# Side-chain swaps in a minibinder against a Paraburkholderia H-NS protein

The starting design is a 68-residue minibinder whose leading loop and three helices sit against a largely helical stretch of an H-NS histone family protein from Paraburkholderia. All structures and binding outcomes here are computed, not measured.

Target: MAASMSKPTFKELKAQLDALNQRIEAQRAHELAEAIATCKEIIELFGLNAFDLGLIRTQQVPPRRAAPPTFRSHVPTSPAPARFRNPATGETWSGRGRPPDWIAVAEDRDDYLIA

Starting binder: SPPYDANDNLDGLSDEQLIDALSEVFSSPEKVENFRRAIVRRSGSPEIADRMVEIVRRAVAKLRAEMA

Here is the predicted structure of the unmutated complex.
């Protein structure tokens, strides 16, 4: 470490610059990895999926705020009455849970409404 | 049934794909709201959701800046 007592030569300055550049790249890589890990941790912590990120068309039925009849009922048990029907295949969907493909890819799901 | 679940599970996304997806969330107020509401639904806490959204927003902004 005594080599730095004299005026730095061109080669010494270039080596310091290269070393600093390597440290910058390592720090950048670390910060990127940390940011990615943070996003993944939150996704896993809350069990988020593609619907939650908007990667798939939103298939949630618009909330009917006009009548909040049951606040405790998350009525998971179906056979729920069908709300949508594919006229080409006859398949139906209750409007709850994951939508079938013919709903997910539809430009206008109102075309499939039964009522 | 595999027709709809190919993209439901985020385990198959690469880091780059995940970053792109999250960047898209924060490009639209509607998608940010959906993201926040998903966390509210799963955590039961709007306060937790607000904090998590902000944490992710800052992380995504850092990733976007470093990739640009």
């Amino acid at each position: 470490m005594a080599a730095s007592m004299s005026k730095p030569t061109f080669k010494e300055l270039k080596a310091q610059l290269d070393a600093l550049n390597q440290r910058i790249e390592a720090q950048r890589a670390h910060e990127l990895a940390e940011a990615i890990a943070t996003c993944k941790e939150i996704i896993e912590l809350f069990g988020l999926n593609a619907f939650d990120l908007g990667l798939i068309r939103t298939q949630q039925v618009p909330p009917r705020r006009a009548a909040p009849p049951t606040f405790r009922s998350h009525v998971p048990t179906s056979p729920a009455p069908a709300r949508f029907r594919n006229p080409a295949t006859g398949e139906t969907w209750s409007g709850r849970g994951r939508p079938p493909d013919w709903i997910a890819v539809a430009e206008d799901r109102d075309d499939y409404l039964i009522a | 049934s595999p027709p709809y679940d190919a993209n439901d599970n985020l385990d198959g996304l690469s880091d780059e794909q995940l970053i792109d997806a999250l960047s898209e969330v924060f490009s639209s107020p509607e998608k940010v709201e959906n993201f926040r509401r998903a966390i509210v639904r799963r955590s039961g806490s709007p306060e937790i959701a607000d904090r998590m959204v902000e944490i992710v927003r800052r992380a995504v902004a850092k990733l976007r800046a470093e990739m640009a």

The binder's loop meets target Ala50 and Phe51, while helix 1 lies against target Ile36, Ile43 and Leu53. Helix 2 covers target Phe46 and Leu48 and forms salt bridges to target Asp52. Helix 3 follows the target from Phe46 back to Arg28.

## 1. p.Asp5Tyr and p.Asp8Gly

In the prediction, p.Asp5Tyr with p.Asp8Gly appears to boost binding. Binder Asp5 has no steady partner, whereas Tyr5 lies against target Ala50, Leu55 and Ile56. Binder Gly8 keeps the backbone hydrogen bond to target Ala50 but gives up target Phe51. Either swap could be responsible, and both carry forward.

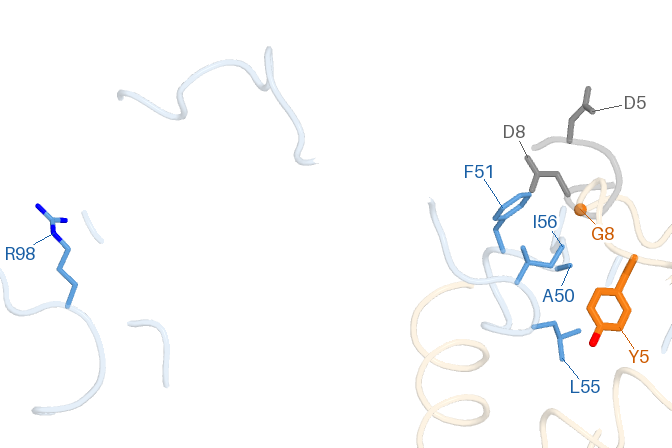
Swaps p.Asp5Tyr and p.Asp8Gly, with old side chains gray, new ones orange, and target Ala50, Phe51, Leu55 and Ile56 blue. Throughout, dashed lines are the polar contacts of just the one model drawn; the text counts only contacts that most of the models share.

## 2. p.Gly8Phe and p.Ala59Val

Applying p.Gly8Phe and p.Ala59Val yields a far looser predicted binder than the best design so far. The small originals meet target Ala50 and Ala35, respectively, and the variant cannot be placed reliably. Crowding is possible, but there are no new contacts to confirm it.

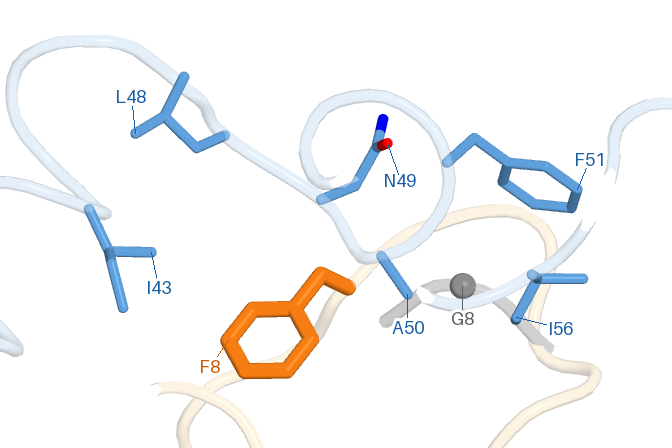
Swap p.Gly8Phe, overlaid on the earlier pose near target Ala50 and Phe51.

## 3. p.Asp11Leu and p.Glu66Leu

With p.Asp11Leu and p.Glu66Leu, modelled affinity is seemingly higher. Binder Asp11 sits near the like-charged target Glu44, whereas Leu11 rests against target Lys40, Ile43 and Glu44. Binder Leu66 trades a salt bridge with target Arg28 for packing along target Arg28, Glu31 and Leu32. Less repulsion and more nonpolar contact may both help, and the pair carries forward.

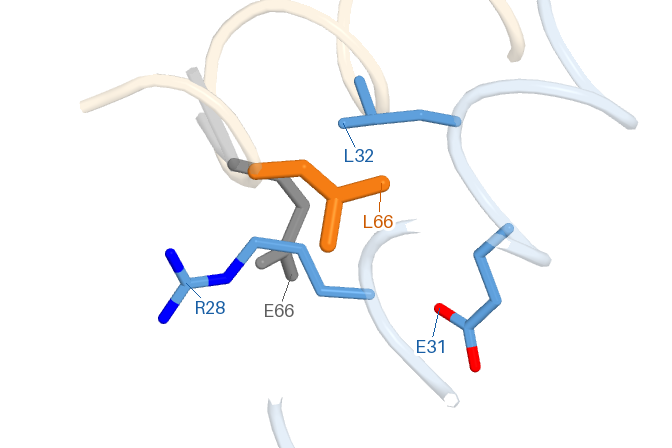
Swap p.Glu66Leu near target Arg28, Glu31 and Leu32, with the old binder overlaid on the new pose.

## 4. p.Tyr5Arg and p.Ala6Asp

Under p.Tyr5Arg and p.Ala6Asp, predicted binding is essentially unaffected. Neither new residue holds a steady contact, but binder Tyr4 takes over target Ala50 and Ile56, perhaps compensating for the lost ring. Neither swap is kept.

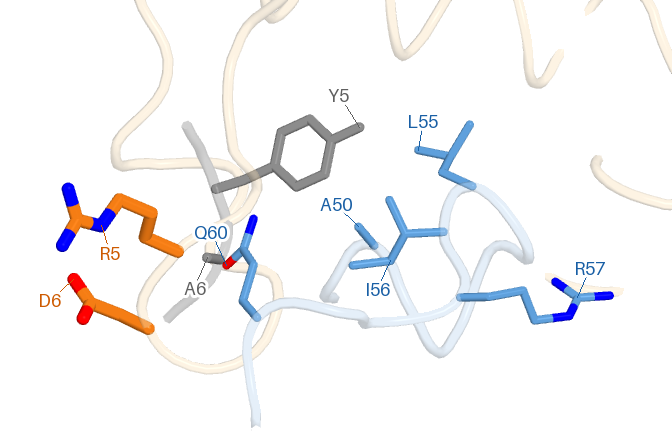
Swaps p.Tyr5Arg and p.Ala6Asp with target Ala50, Leu55 and Ile56.

## 5. p.Phe35Met

The p.Phe35Met swap leaves computed affinity about level and is not kept. Methionine retains target Leu53 but loses target Leu48, so a flexible nonpolar chain may suffice here.

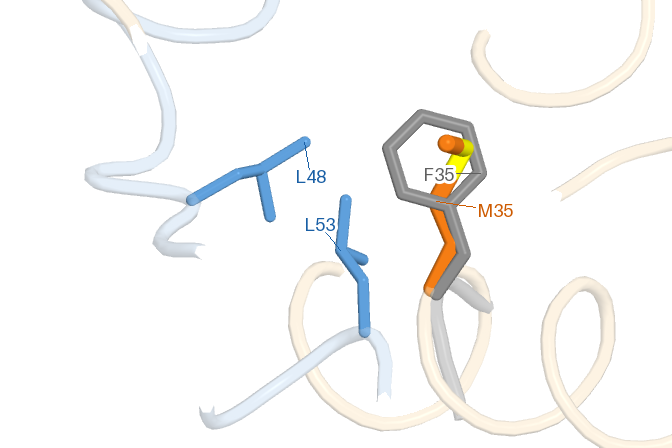
Swap p.Phe35Met beside target Leu48 and Leu53, in the new pose.

## 6. p.Ile48Tyr and p.Val56Ser

With p.Ile48Tyr and p.Val56Ser, the modelled complex is likely looser than with the best design so far. Binder position 48 still meets target Phe46, but Ser56 only grazes target Ile42, which valine covers, and the binder shifts. A small polar group plausibly suits that greasy surface poorly, though the tyrosine may also contribute.

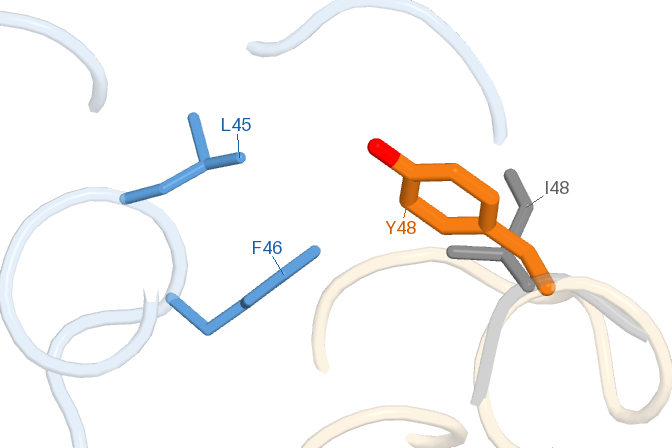
Swap p.Ile48Tyr beside target Leu45 and Phe46, in the new pose.

## 7. p.Tyr5Leu and p.Ile48Phe

As modelled, p.Tyr5Leu with p.Ile48Phe appears neutral, and neither is kept. Of tyrosine's partners, binder Leu5 retains only target Ile56, while binder Phe48 stays on target Phe46. A ring seems tolerable at 48, adding suspicion to the serine in trial 6.

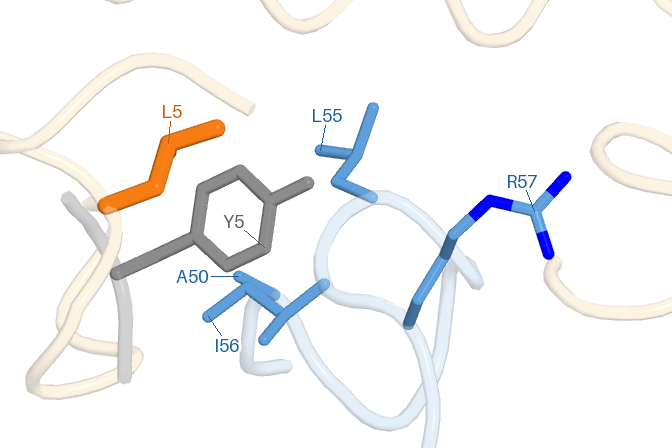
Swap p.Tyr5Leu with target Ala50, Leu55 and Ile56.

## 8. p.Ile19Glu

Applying p.Ile19Glu yields a binder predicted to roughly match the best design so far. Contact with target Ile36 disappears, as does the salt bridge from binder Asp15 to target Lys40. The contacts do not explain why this costs so little. The swap is not kept.

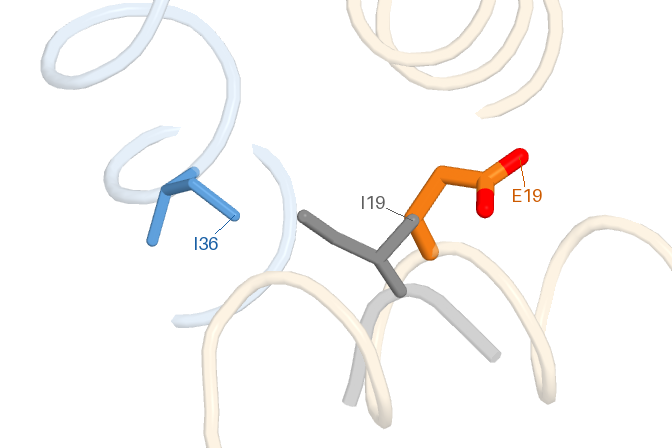
Swap p.Ile19Glu beside target Ile36.

## 9. p.Val25Ile and p.Phe35Lys

With p.Val25Ile and p.Phe35Lys, computed affinity is seemingly far lower. Both original residues touch target Leu53, and no dependable arrangement emerges for the variant. Since methionine is tolerated at binder position 35, a charge beside target Leu48 and Leu53 is the likelier cause, although it is not tested alone.

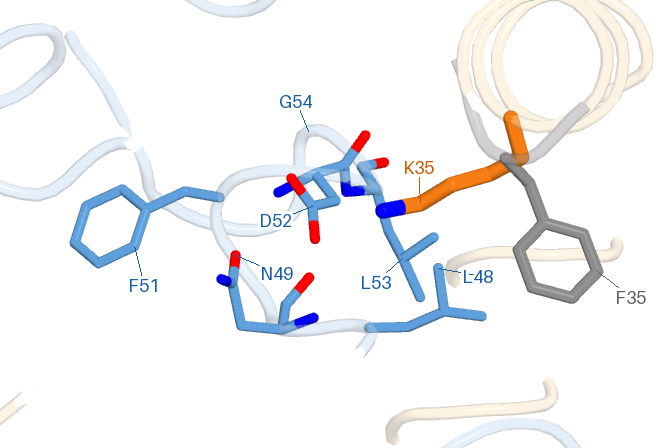
Swap p.Phe35Lys, overlaid on the earlier pose near target Leu48 and Leu53.

## 10. p.Leu10Tyr and p.Leu66Gln

Under p.Leu10Tyr and p.Leu66Gln, predicted binding is far worse. Binder Leu10 nestles among target Ile43, Asn49, Ala50 and Leu53, whereas tyrosine merely brushes target Leu48. The binder shifts and its Tyr5 loses its packing. Binder Gln66 gains a hydrogen bond to target Glu31, so the dislodged loop looks the more probable cause.

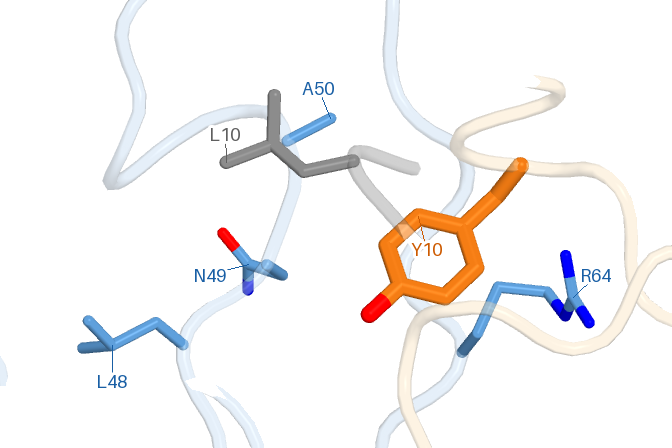
Swap p.Leu10Tyr with target Leu48, Asn49 and Ala50, in the new pose.

## 11. p.Leu10His and p.Lys31Val

The p.Leu10His and p.Lys31Val swaps severely compromise expected affinity. Histidine keeps only target Ile43 of leucine's partners and hydrogen-bonds to the backbone of target Leu48. Binder Val31 keeps target Gly54 but loses target Leu55. Again the binder shifts and its Tyr5 comes away, suggesting that its Leu10 anchors the loop.

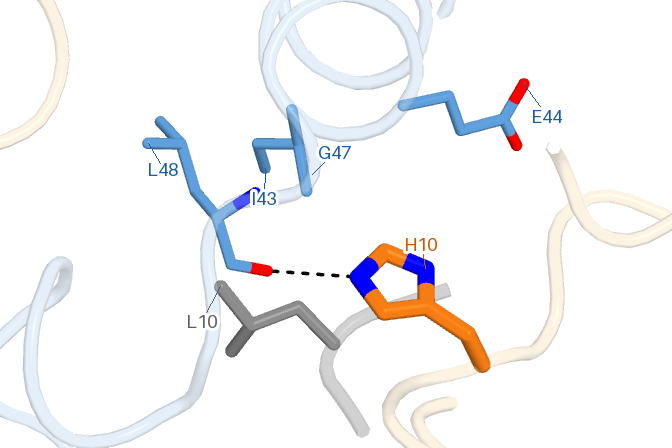
Swap p.Leu10His with target Ile43 and Leu48, in the new pose.

## 12. p.Leu22Arg and p.Arg41Lys

With p.Leu22Arg and p.Arg41Lys, the modelled complex is likely far looser. Beforehand, binder Leu22 touches target Cys39 and Ile43, and binder Arg41 pairs with target Asp52. The variant finds no convincing position. Lysine preserves the charge at 41, so arginine on a nonpolar patch is the stronger suspect.

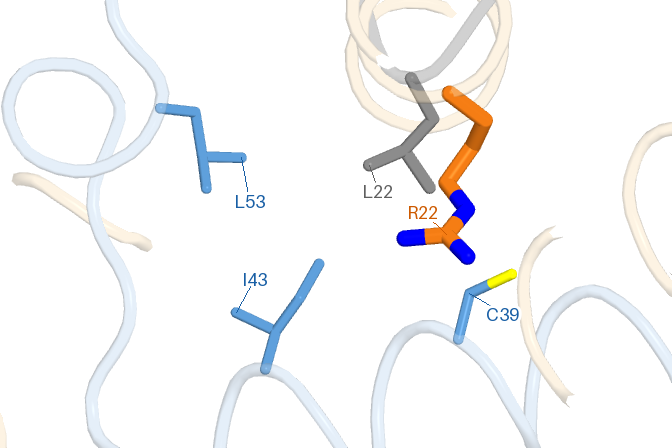
Swap p.Leu22Arg, overlaid on the earlier pose near target Cys39, Ile43 and Leu53.

## 13. p.Ala59Leu and p.Leu66Phe

In the prediction, p.Ala59Leu with p.Leu66Phe appears to compromise binding. Binder Leu59 presses on target Ala35, Thr38 and Cys39, where alanine makes little contact, and binder Phe66 stays on target Glu31 and Leu32. However, binder Leu22, Ile55 and Lys62 each lose a contact, so the added bulk may prop the surfaces apart.

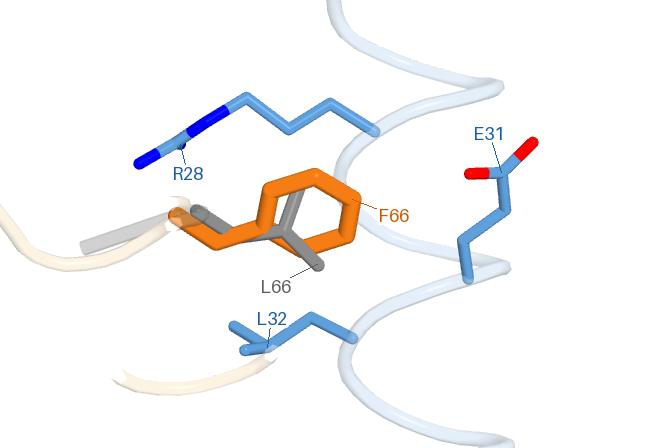
Swap p.Leu66Phe with target Arg28, Glu31 and Leu32.

## 14. p.Ala21Val

Applying p.Ala21Val yields a binder of about equal predicted strength. Alanine and valine both just skim target Leu55, suggesting a peripheral position. The swap is not kept.

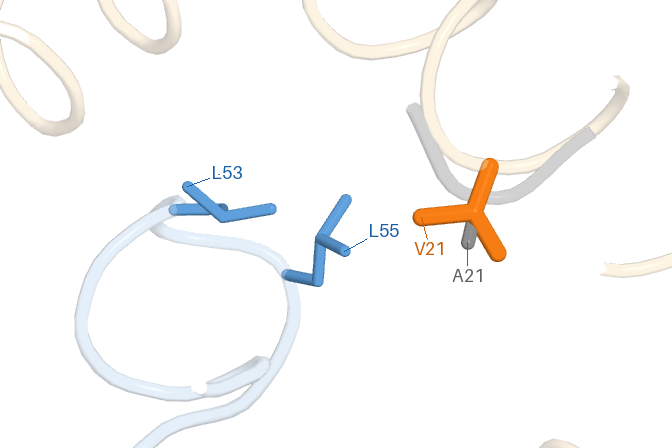
Swap p.Ala21Val near target Leu53 and Leu55.

## 15. p.Leu63Ala

With p.Leu63Ala, modelled affinity is seemingly higher than for the best design so far. Leucine contacts target Leu32, Ala35 and Ile36, while alanine scarcely reaches the first two. Binder Ala59 now settles against target Ala35 and Thr38, so removing bulk may let helix 3 seat more closely. The swap carries forward.

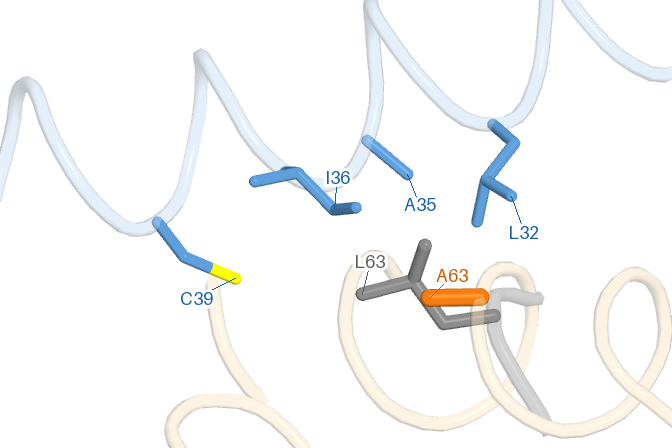
Swap p.Leu63Ala with target Leu32, Ala35 and Ile36.

## 16. p.Val56Met

Under p.Val56Met, computed binding is about unchanged. Methionine preserves valine's nonpolar contact with target Ile42 and also reaches target Cys39, to no evident benefit. Valine stays.

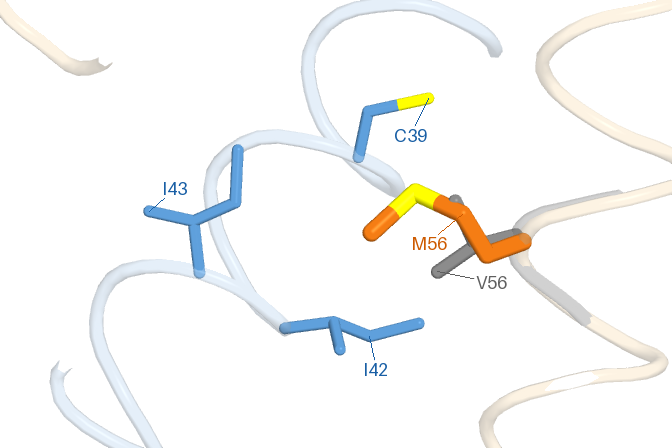
Swap p.Val56Met beside target Cys39 and Ile42, in the new pose.

## 17. p.Leu22Trp and p.Arg42Met

The p.Leu22Trp and p.Arg42Met swaps compromise predicted affinity. Tryptophan adds target Leu53 to leucine's contacts. Methionine touches target Phe46 and Leu48 but lacks arginine's hydrogen bond to the Phe46 backbone and its salt bridge to target Asp52. Binder Arg41 also loses its bridge. These polar losses may outweigh the extra packing, though tryptophan's bulk could contribute.

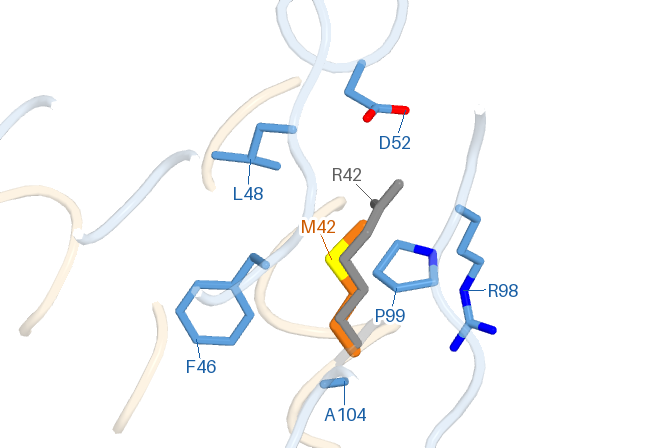
Swap p.Arg42Met with target Phe46, Leu48 and Asp52, in the new pose.

## The best design and what the target wants

The best design comes from trial 15 and carries p.Asp5Tyr, p.Asp8Gly, p.Asp11Leu, p.Leu63Ala and p.Glu66Leu. It is predicted to bind far better than the start, with a confidently modelled interface.

Final binder: SPPYYANGNLLGLSDEQLIDALSEVFSSPEKVENFRRAIVRRSGSPEIADRMVEIVRRAVAKARALMA

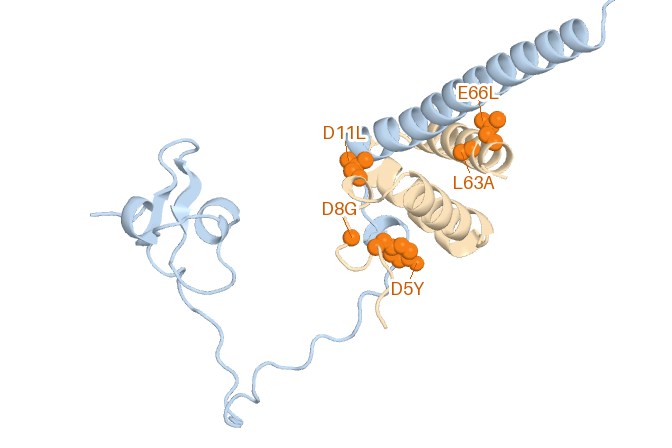
The final complex, with the target pale blue, the binder pale orange and side chains that differ from the start as orange spheres.

The predictions favor nonpolar cover for the target's Cys39, Ile42, Ile43, Phe46, Leu48 and Leu53. On the binder, that means leucine at 10 and 22, phenylalanine or methionine at 35, isoleucine or phenylalanine at 48, and valine or methionine at 56. Around this core, they favor binder Arg41 and Arg42 facing target Asp52, and the binder pairs Tyr5 with Gly8 and Leu11 with Leu66. Opposite target Ala35, they prefer alanine at binder position 63 and probably 59. Binder positions 5, 19 and 21 are more forgiving.

The models disfavor designs with positive charge at binder position 22 or 35, polar rings at 10, serine at 56, or bulk at 8 and 59. Each of these warnings is inferred from paired swaps.